# Minibinder design against a Streptomycetaceae Immunity protein 63 domain

A phenylalanine on one of the target's helices marks this binding site, its aromatic ring surrounded by charged and polar neighbors. The target is an Immunity protein 63 domain-containing protein from Streptomycetaceae, and the binder is a 91-residue minibinder. All structures and binding outcomes described here are computed, and none has been measured.

Target sequence: MTDEERAATRGYLEDEMVRLGRLAGIAPGRLPGFTPRDGAYPFIEVGADGELRYLAYERGRKVLERVTHDPEDVLYWAFQDATFEAAGVWARSRPQDGEPFRVTLWRRQFALLHTLRPAWARRRRADLIASFRDPDDVRLVPELPPTAPPRS

Starting binder: MTKEELLKLKDKLIEEYNKKLEEEGKEPDPEEVYKKIEKVVEKAGYIVAAKKFEGGMIIYLKPKNKDVNKDVVDIIFDIFDKYGGEIIPVQ

Predicted starting complex, target first:
Amino acid sequence: MTDEERAATRGYLEDEMVRLGRLAGIAPGRLPGFTPRDGAYPFIEVGADGELRYLAYERGRKVLERVTHDPEDVLYWAFQDATFEAAGVWARSRPQDGEPFRVTLWRRQFALLHTLRPAWARRRRADLIASFRDPDDVRLVPELPPTAPPRS
Amino acid sequence: MTKEELLKLKDKLIEEYNKKLEEEGKEPDPEEVYKKIEKVVEKAGYIVAAKKFEGGMIIYLKPKNKDVNKDVVDIIFDIFDKYGGEIIPVQ
Repeated sequence: MTDEERAATRGYLEDEMVRLGRLAGIAPGRLPGFTPRDGAYPFIEVGADGELRYLAYERGRKVLERVTHDPEDVLYWAFQDATFEAAGVWARSRPQDGEPFRVTLWRRQFALLHTLRPAWARRRRADLIASFRDPDDVRLVPELPPTAPPRS
Repeated sequence: MTKEELLKLKDKLIEEYNKKLEEEGKEPDPEEVYKKIEKVVEKAGYIVAAKKFEGGMIIYLKPKNKDVNKDVVDIIFDIFDKYGGEIIPVQ
């Protein structure tokens, strides 16, 4: 991958993050950049081999690394993190009687992701379920929002 | 480390921290809780990182190998459910 191709990939990712962030009410500063930021803030690295890396460092130690050649995976990871944060803020301000905080959060996150890309809401739910060992935890995971007709 | 040992550490941490908060008249600080558990989580076989945000924390747990004790994820989740954190397991 040439320097021009890497720059175009960064530009595409940046433009898409701004566009999708606006749709979800997420400011650009809450989305990953392309240079390291200490404190476990994810950032994106576009390699010479076309490899895309989603990285985070804390105190000089790599604590997150996800690798792909598909920009859609990078966008998914960025918005998985950003919608989780937004959903957490939202859920704390709106506690639901008889519902655990994390369930309220997940329901909101699925709704945000569904607005951006329904496939991302499906992917997030599947990833969340796969992360649990206890069937009781799996049973708490909310259903996805209903599928709506496509919109132009 | 066994599930029972991890649960005992969780219960002890919660009890001690809540007592400290009562004695000092303070509200919980998720970053303080994270620092108390960071070493335990790493000894249990996870790489851990945390991003603080208003009202909580995002904690990334990456297993160092395939044989890590996944009960750590459940225990960390229980701790942060009380104090406004959330866990994102990573591979």

In the starting model, binder I58 and I88 rest against that phenylalanine, target F84. The binder's first two strands also cover target Y41, V63 and L64, while F77 on its third helix lies against target R102 and W106. Each variant is made from the working design, the best one so far, and compared with it. Substitutions always refer to the binder.

## G84K

G84K is predicted to bind more tightly than the starting design. Neither the glycine nor the lysine at this binder loop position holds a steady contact with the target in these models. Elsewhere, binder K51 gains packing against target P42, and binder F53 loses it against target V89. Replacing glycine may restrain the loop, but the contacts offer no clear explanation. K84 enters the working design.

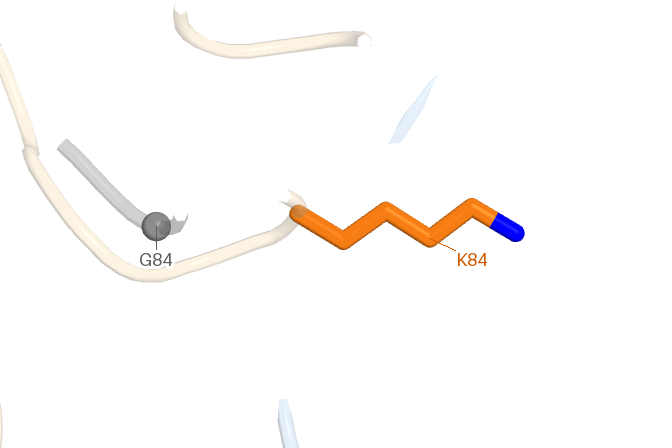
G84K, with the old residue in gray and the new one in orange; target residues are blue in these close-ups, though none is near enough to appear here. Each close-up shows one of several predicted models, with close polar atoms joined by dashes; only those that persist from model to model count as bonds in the text.

## Q91E

Q91E leaves predicted binding essentially unchanged. The binder's last residue makes no lasting contact as either glutamine or glutamate, so the added charge has no evident partner. A salt bridge appears between binder E38 and target R59 without a net benefit, and the working design keeps Q91.

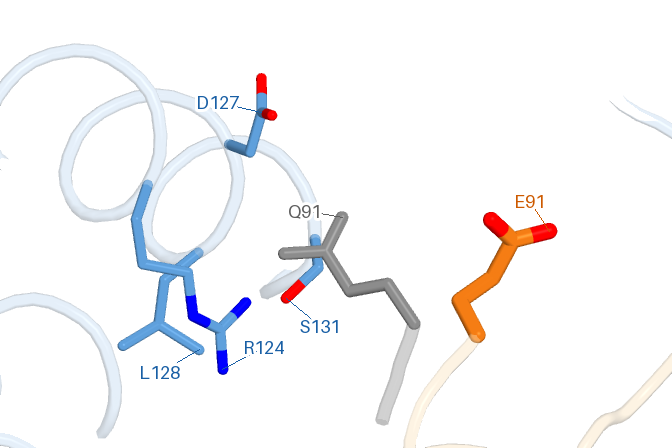
Q91E, shown with target R124, D127, L128 and S131.

## Y34L/E86P

The calculation favors Y34L/E86P. Position 34 is in the binder's second helix and position 86 is in the loop before its third strand, and neither touches the target consistently before or after the change. The only contact difference is that binder D81 stops packing against target R102. Proline could stiffen the loop and leucine could alter the helix's packing, but these are guesses, and the two effects cannot be separated. Both substitutions are carried forward.

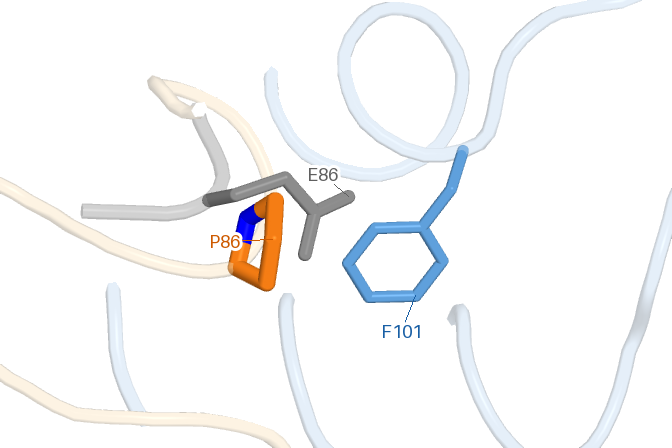
E86P, shown with target F101.

## F53K/I58A

F53K/I58A is predicted to bind much more weakly. In the working design, binder F53 on the first strand lies against target F84 and E85, and binder I58 on the second also touches F84. The variant cannot be placed on the target with confidence. A charged lysine and a small alanine probably strip too much nonpolar cover from the target's ring, although the share of each is unknown. F53 and I58 stay.

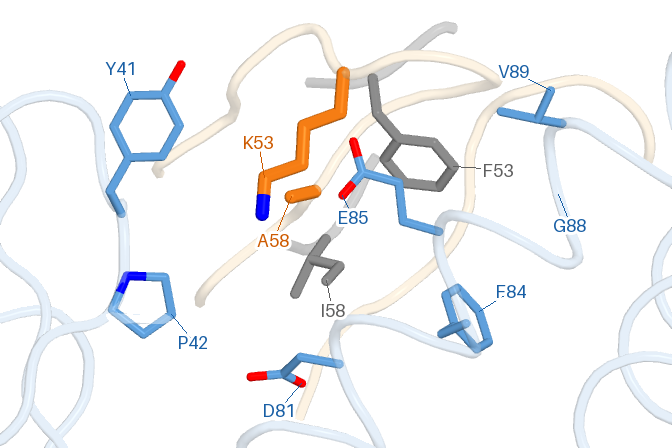
F53K/I58A, shown with target Y41, P42, D81, F84, E85, G88 and V89.

## I88D

I88D is disfavored by the calculation. Isoleucine on the binder's third strand simply packs against target F84. Aspartate still touches the ring, and adds a hydrogen bond to target Q80 and a salt bridge to target R124, but it also sits near the negative charge of target D81. The binder shifts on the target. In this setting, repulsion and the cost of taking a carboxylate out of water may outweigh the new bonds. The substitution is not adopted here.

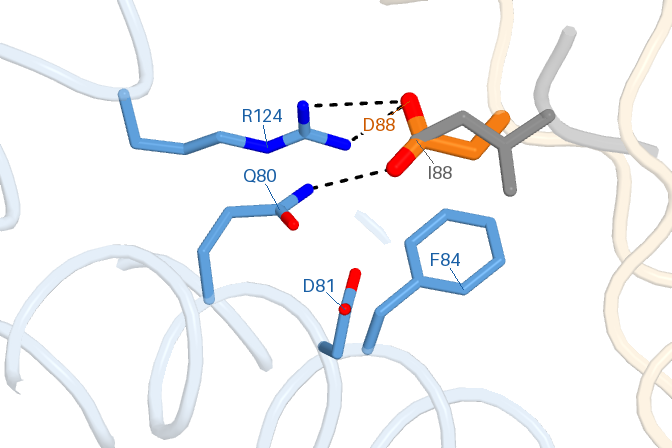
I88D, shown with target Q80, D81, F84 and R124.

## E27K/K52Q/D74E/K82R

The calculation strongly disfavors E27K/K52Q/D74E/K82R. Beforehand, binder E27 grazes target P100, F101 and R102, and binder K52 grazes target Y41. On the third helix, binder D74 pairs with target R133, while binder K82 pairs with target D137 and lies near the like charge of R102. The variant yields no reliable binding arrangement, so the loss cannot be traced to a particular contact. All four substitutions are dropped.

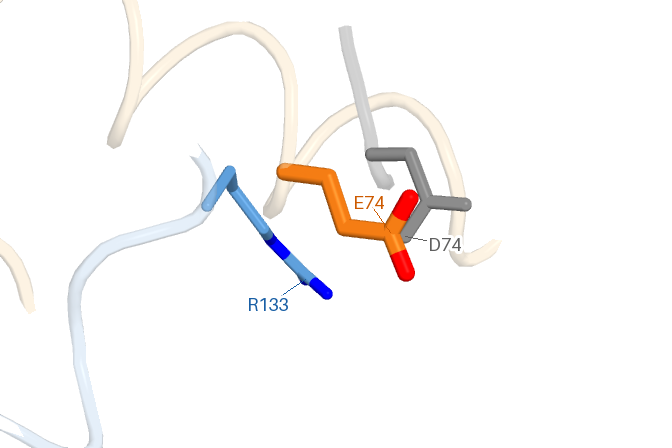
D74E, overlaid on the earlier design's pose with target R133.

## E27K

On its own, E27K is predicted to bind far more weakly. The loop glutamate's light touch on target P100 to R102 disappears with lysine. The binder shifts, and its Y60 leaves target L64, although binder E38 and E42 gain salt bridges to target R59 and R61. A positive charge may be unwelcome near target R102, but such slight original contacts do not fully explain the drop. This substitution could account for much of the preceding result, without clearing the other three. E27 is retained.

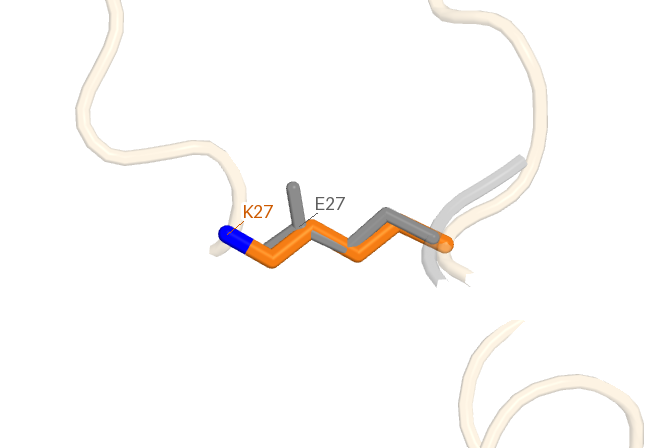
E27K, with no target residue close enough to be drawn.

## V68A/I87V/I88D/P89I

V68A/I87V/I88D/P89I is predicted to bind more tightly. Binder positions 68 and 89 have no steady target contact either way, and position 87 only brushes target F84. Binder D88 again reaches target Q80, F84 and R124, with target D81 nearby. As the pose shifts, binder D74 comes to lie against target F132 and hydrogen bonds to the backbone of R133 and D134, while binder K62 leaves target V63.

The aspartate that is disfavored alone thus belongs to a favored combination. Changing its neighbors, including a proline that restricts the strand's backbone, may let the binder settle differently, though no single substitution can take the credit. All four join the working design.

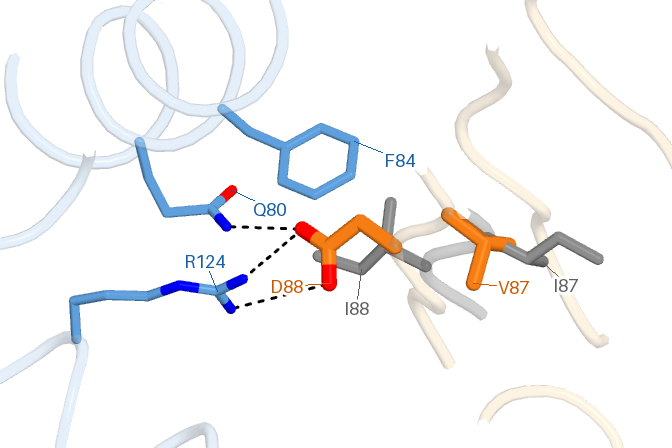
I88D and I87V, shown with target Q80, F84 and R124.

## P30E

Predicted binding is weaker with P30E. The proline in the binder's second helix has no steady contact, whereas glutamate forms a salt bridge with target R92. A few packing contacts appear elsewhere, but binder D81 loses its hydrogen bonds to the backbone of target F101 and R102, along with its packing on R102. The new ion pair seems a poor exchange for that anchor, and P30 remains.

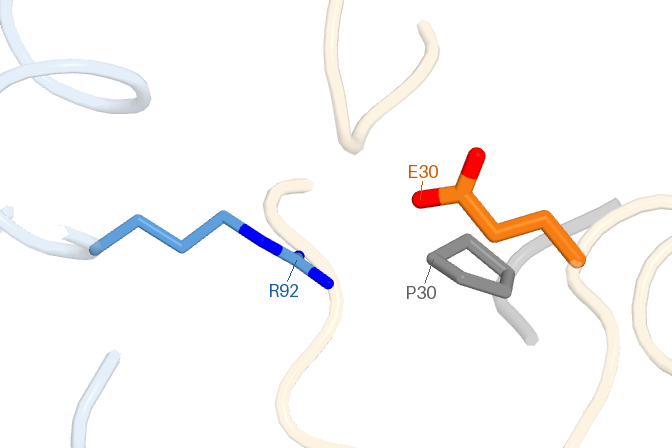
P30E, shown with target R92.

## D74N

D74N is strongly disfavored by the calculation. The aspartate on the binder's third helix touches target F132 and hydrogen bonds to the backbone of R133 and D134. Asparagine only packs against R133. Some contacts form elsewhere, but binder F77 leaves target W106 and binder D81 loses its bond to target F101.

Removing the charge might seem helpful so close to target D134 and D137. However, a carboxylate is a better acceptor for backbone NH groups than an amide, and that advantage appears to matter more. The working design keeps D74.

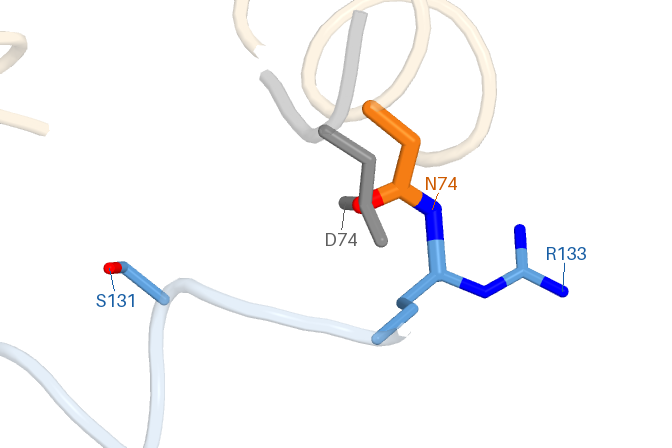
D74N, shown with target S131 and R133.

## A49L/I58V/Y60S/D81E

A49L/I58V/Y60S/D81E is predicted to bind much more weakly, and it docks in a different pose. Binder A49 fits against target E58 and V63, whereas leucine finds no steady contact. Binder position 58 moves from target D81 and F84 to F101, and position 60 moves from target A40, V63 and L64 to F84. Binder D81 loses its backbone bonds and R102 salt bridge on becoming glutamate. Altered side-chain sizes across several contact points probably spoil the fit, and none of the four is kept.

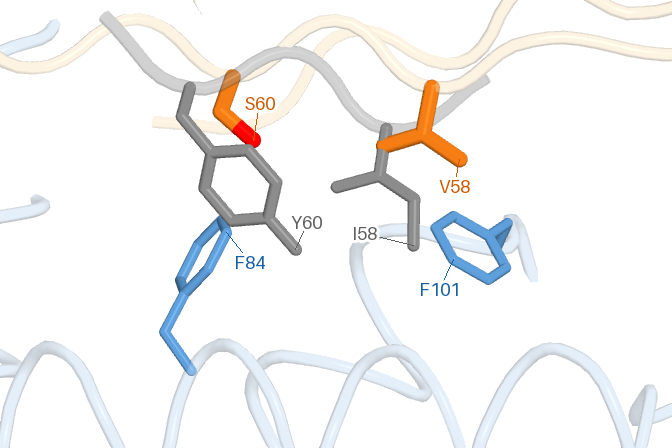
Y60S and I58V, shown with target F84 and F101.

## I47E

The calculation favors I47E. Isoleucine on the binder's first strand hardly reaches target R61, while glutamate forms a salt bridge with it. Binder D71 loses its salt bridge to target R133, but the main packing and backbone bonds persist. The gain plausibly comes from giving the arginine a complementary partner at a position that previously contributed little. E47 becomes part of the working design.

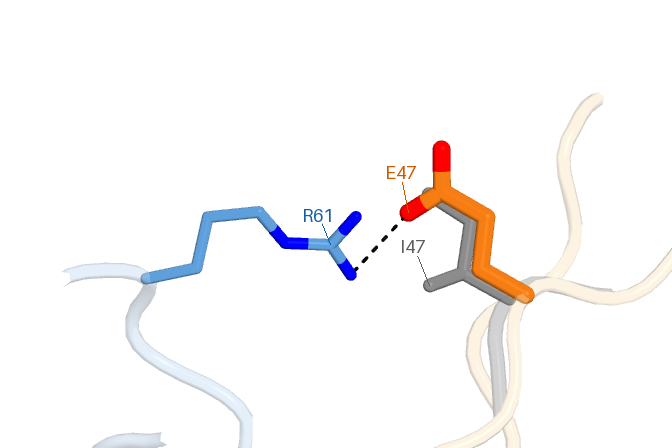
I47E, shown with target R61.

## V48T/D88R

For V48T/D88R, predicted binding is far weaker. Binder position 48 makes only glancing contact near target E58 with either side chain. Arginine at binder position 88 keeps contact with target Q80 and F84 and pairs with target D81, but it gives up the R124 salt bridge and brings positive charge near both R124 and R66. Binder I58, Y60 and D74 also lose contacts, despite gains at F77 and P86. The charge reversal is the likelier cause, though it is not tested alone. The pair is discarded.

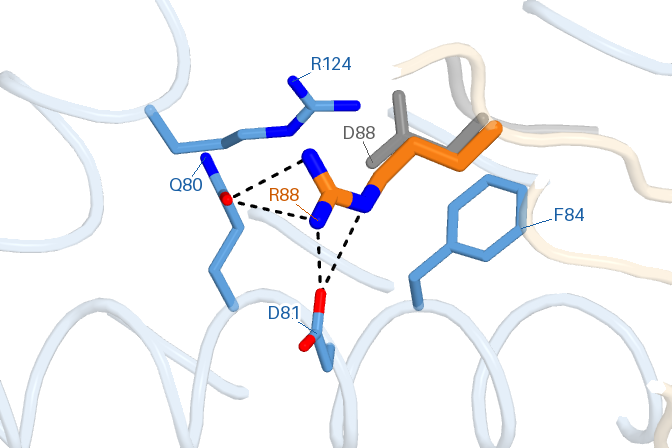
D88R, shown with target Q80, D81, F84 and R124.

## K84F

K84F is heavily disfavored by the calculation. In the current working design, binder K84 packs against target F101 and hydrogen bonds through its backbone to target R92. Phenylalanine holds neither contact. Binder Y60 also loses its bond to target A40, and binder D74 leaves target F132. Since a backbone bond needs no particular side chain, the bulky ring may act by displacing the loop. K84 stays.

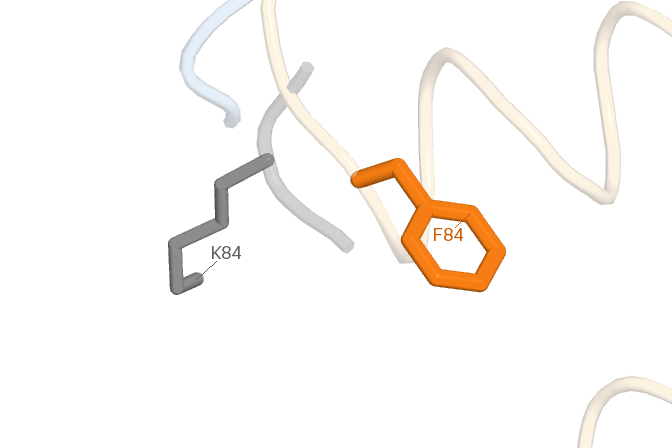
K84F, with no target residue near enough to appear.

## A49G/I58T/P86E/D88I

A49G/I58T/P86E/D88I is predicted to bind much more weakly. Glycine at binder position 49 loosens the packing on target E58 and V63, and threonine at 58 keeps target F84 but loses target D81. Binder P86 by now rests against target G88, R92, F101 and L105; glutamate preserves these contacts and adds an R92 salt bridge. Isoleucine at 88 touches F84 but gives up the bonds to Q80 and R124. Binder F53 and Y60 lose contacts too. The combined losses seem to outweigh the new pairings, and the working design is unchanged.

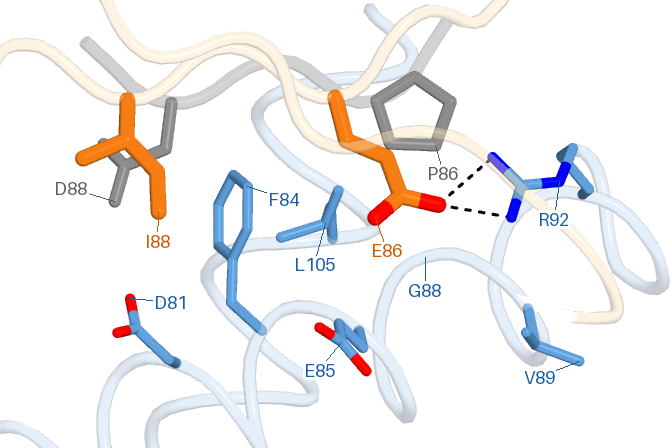
P86E and D88I, shown with target D81, F84, E85, G88, V89, R92 and L105.

## A50S/K52N/I58Q/K84R

The calculation strongly disfavors A50S/K52N/I58Q/K84R. Binder position 50 keeps its backbone bond to target E58, and position 52 still skims target Y41. Glutamine at 58 preserves the packing and adds a hydrogen bond to target D81. Arginine at 84 stays on target F101, trading the R92 bond for bonds to Q96 and the backbone of A91 and R94. These contacts do not explain so large a loss, although a polar amide beside target F84 may be costly. None of the substitutions is kept.

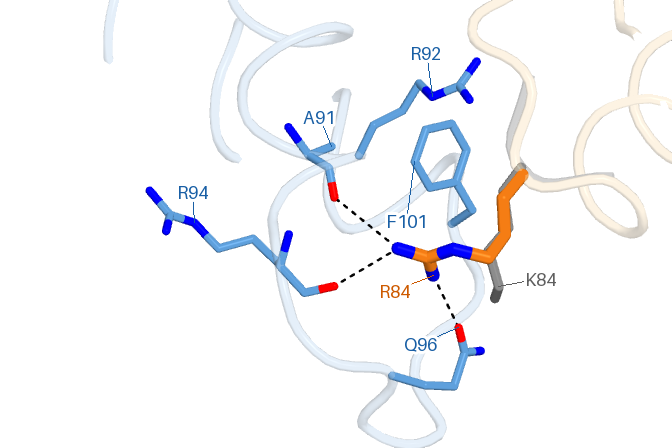
K84R, shown with target A91, R92, R94, Q96 and F101.

## The resulting design

The best design overall is the I47E variant, which carries Y34L/I47E/V68A/G84K/E86P/I87V/I88D/P89I. It is predicted to bind far more tightly than the starting design, and its interface is modelled with confidence.

Final binder: MTKEELLKLKDKLIEEYNKKLEEEGKEPDPEEVLKKIEKVVEKAGYEVAAKKFEGGMIIYLKPKNKDANKDVVDIIFDIFDKYKGPVDIVQ

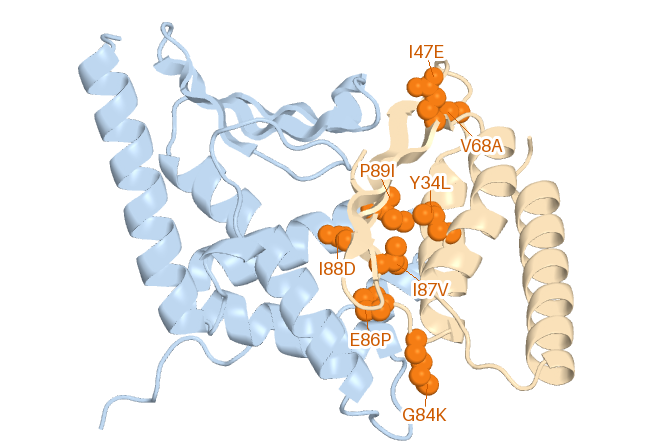
The final complex, with the target in pale blue, the binder in pale orange and the side chains that differ from the start as orange spheres.

## What this target wants from a binder

The predictions favor nonpolar cover for target F84, supplied by binder F53 and I58. Beside them, binder A49 and Y60 cover target V63, and binder F77 meets target W106 and F132. Every variant that makes position 58 smaller or more polar is disfavored, though always alongside other substitutions.

They also favor acidic side chains in specific places: binder D74 at the backbone of target R133 and D134, binder D81 at target F101 and R102, and binder E47 opposite target R61. Binder D88 suits target Q80 and R124, but is favored only together with V68A/I87V/P89I. In the binder loop facing target R92 and F101, the preferred residues are K84 and P86.

The calculations argue against neutralizing binder D74, putting lysine at 27 or phenylalanine at 84, and probably against arginine at 88. An extra salt bridge is not expected to help when it comes at the cost of established packing or backbone hydrogen bonds.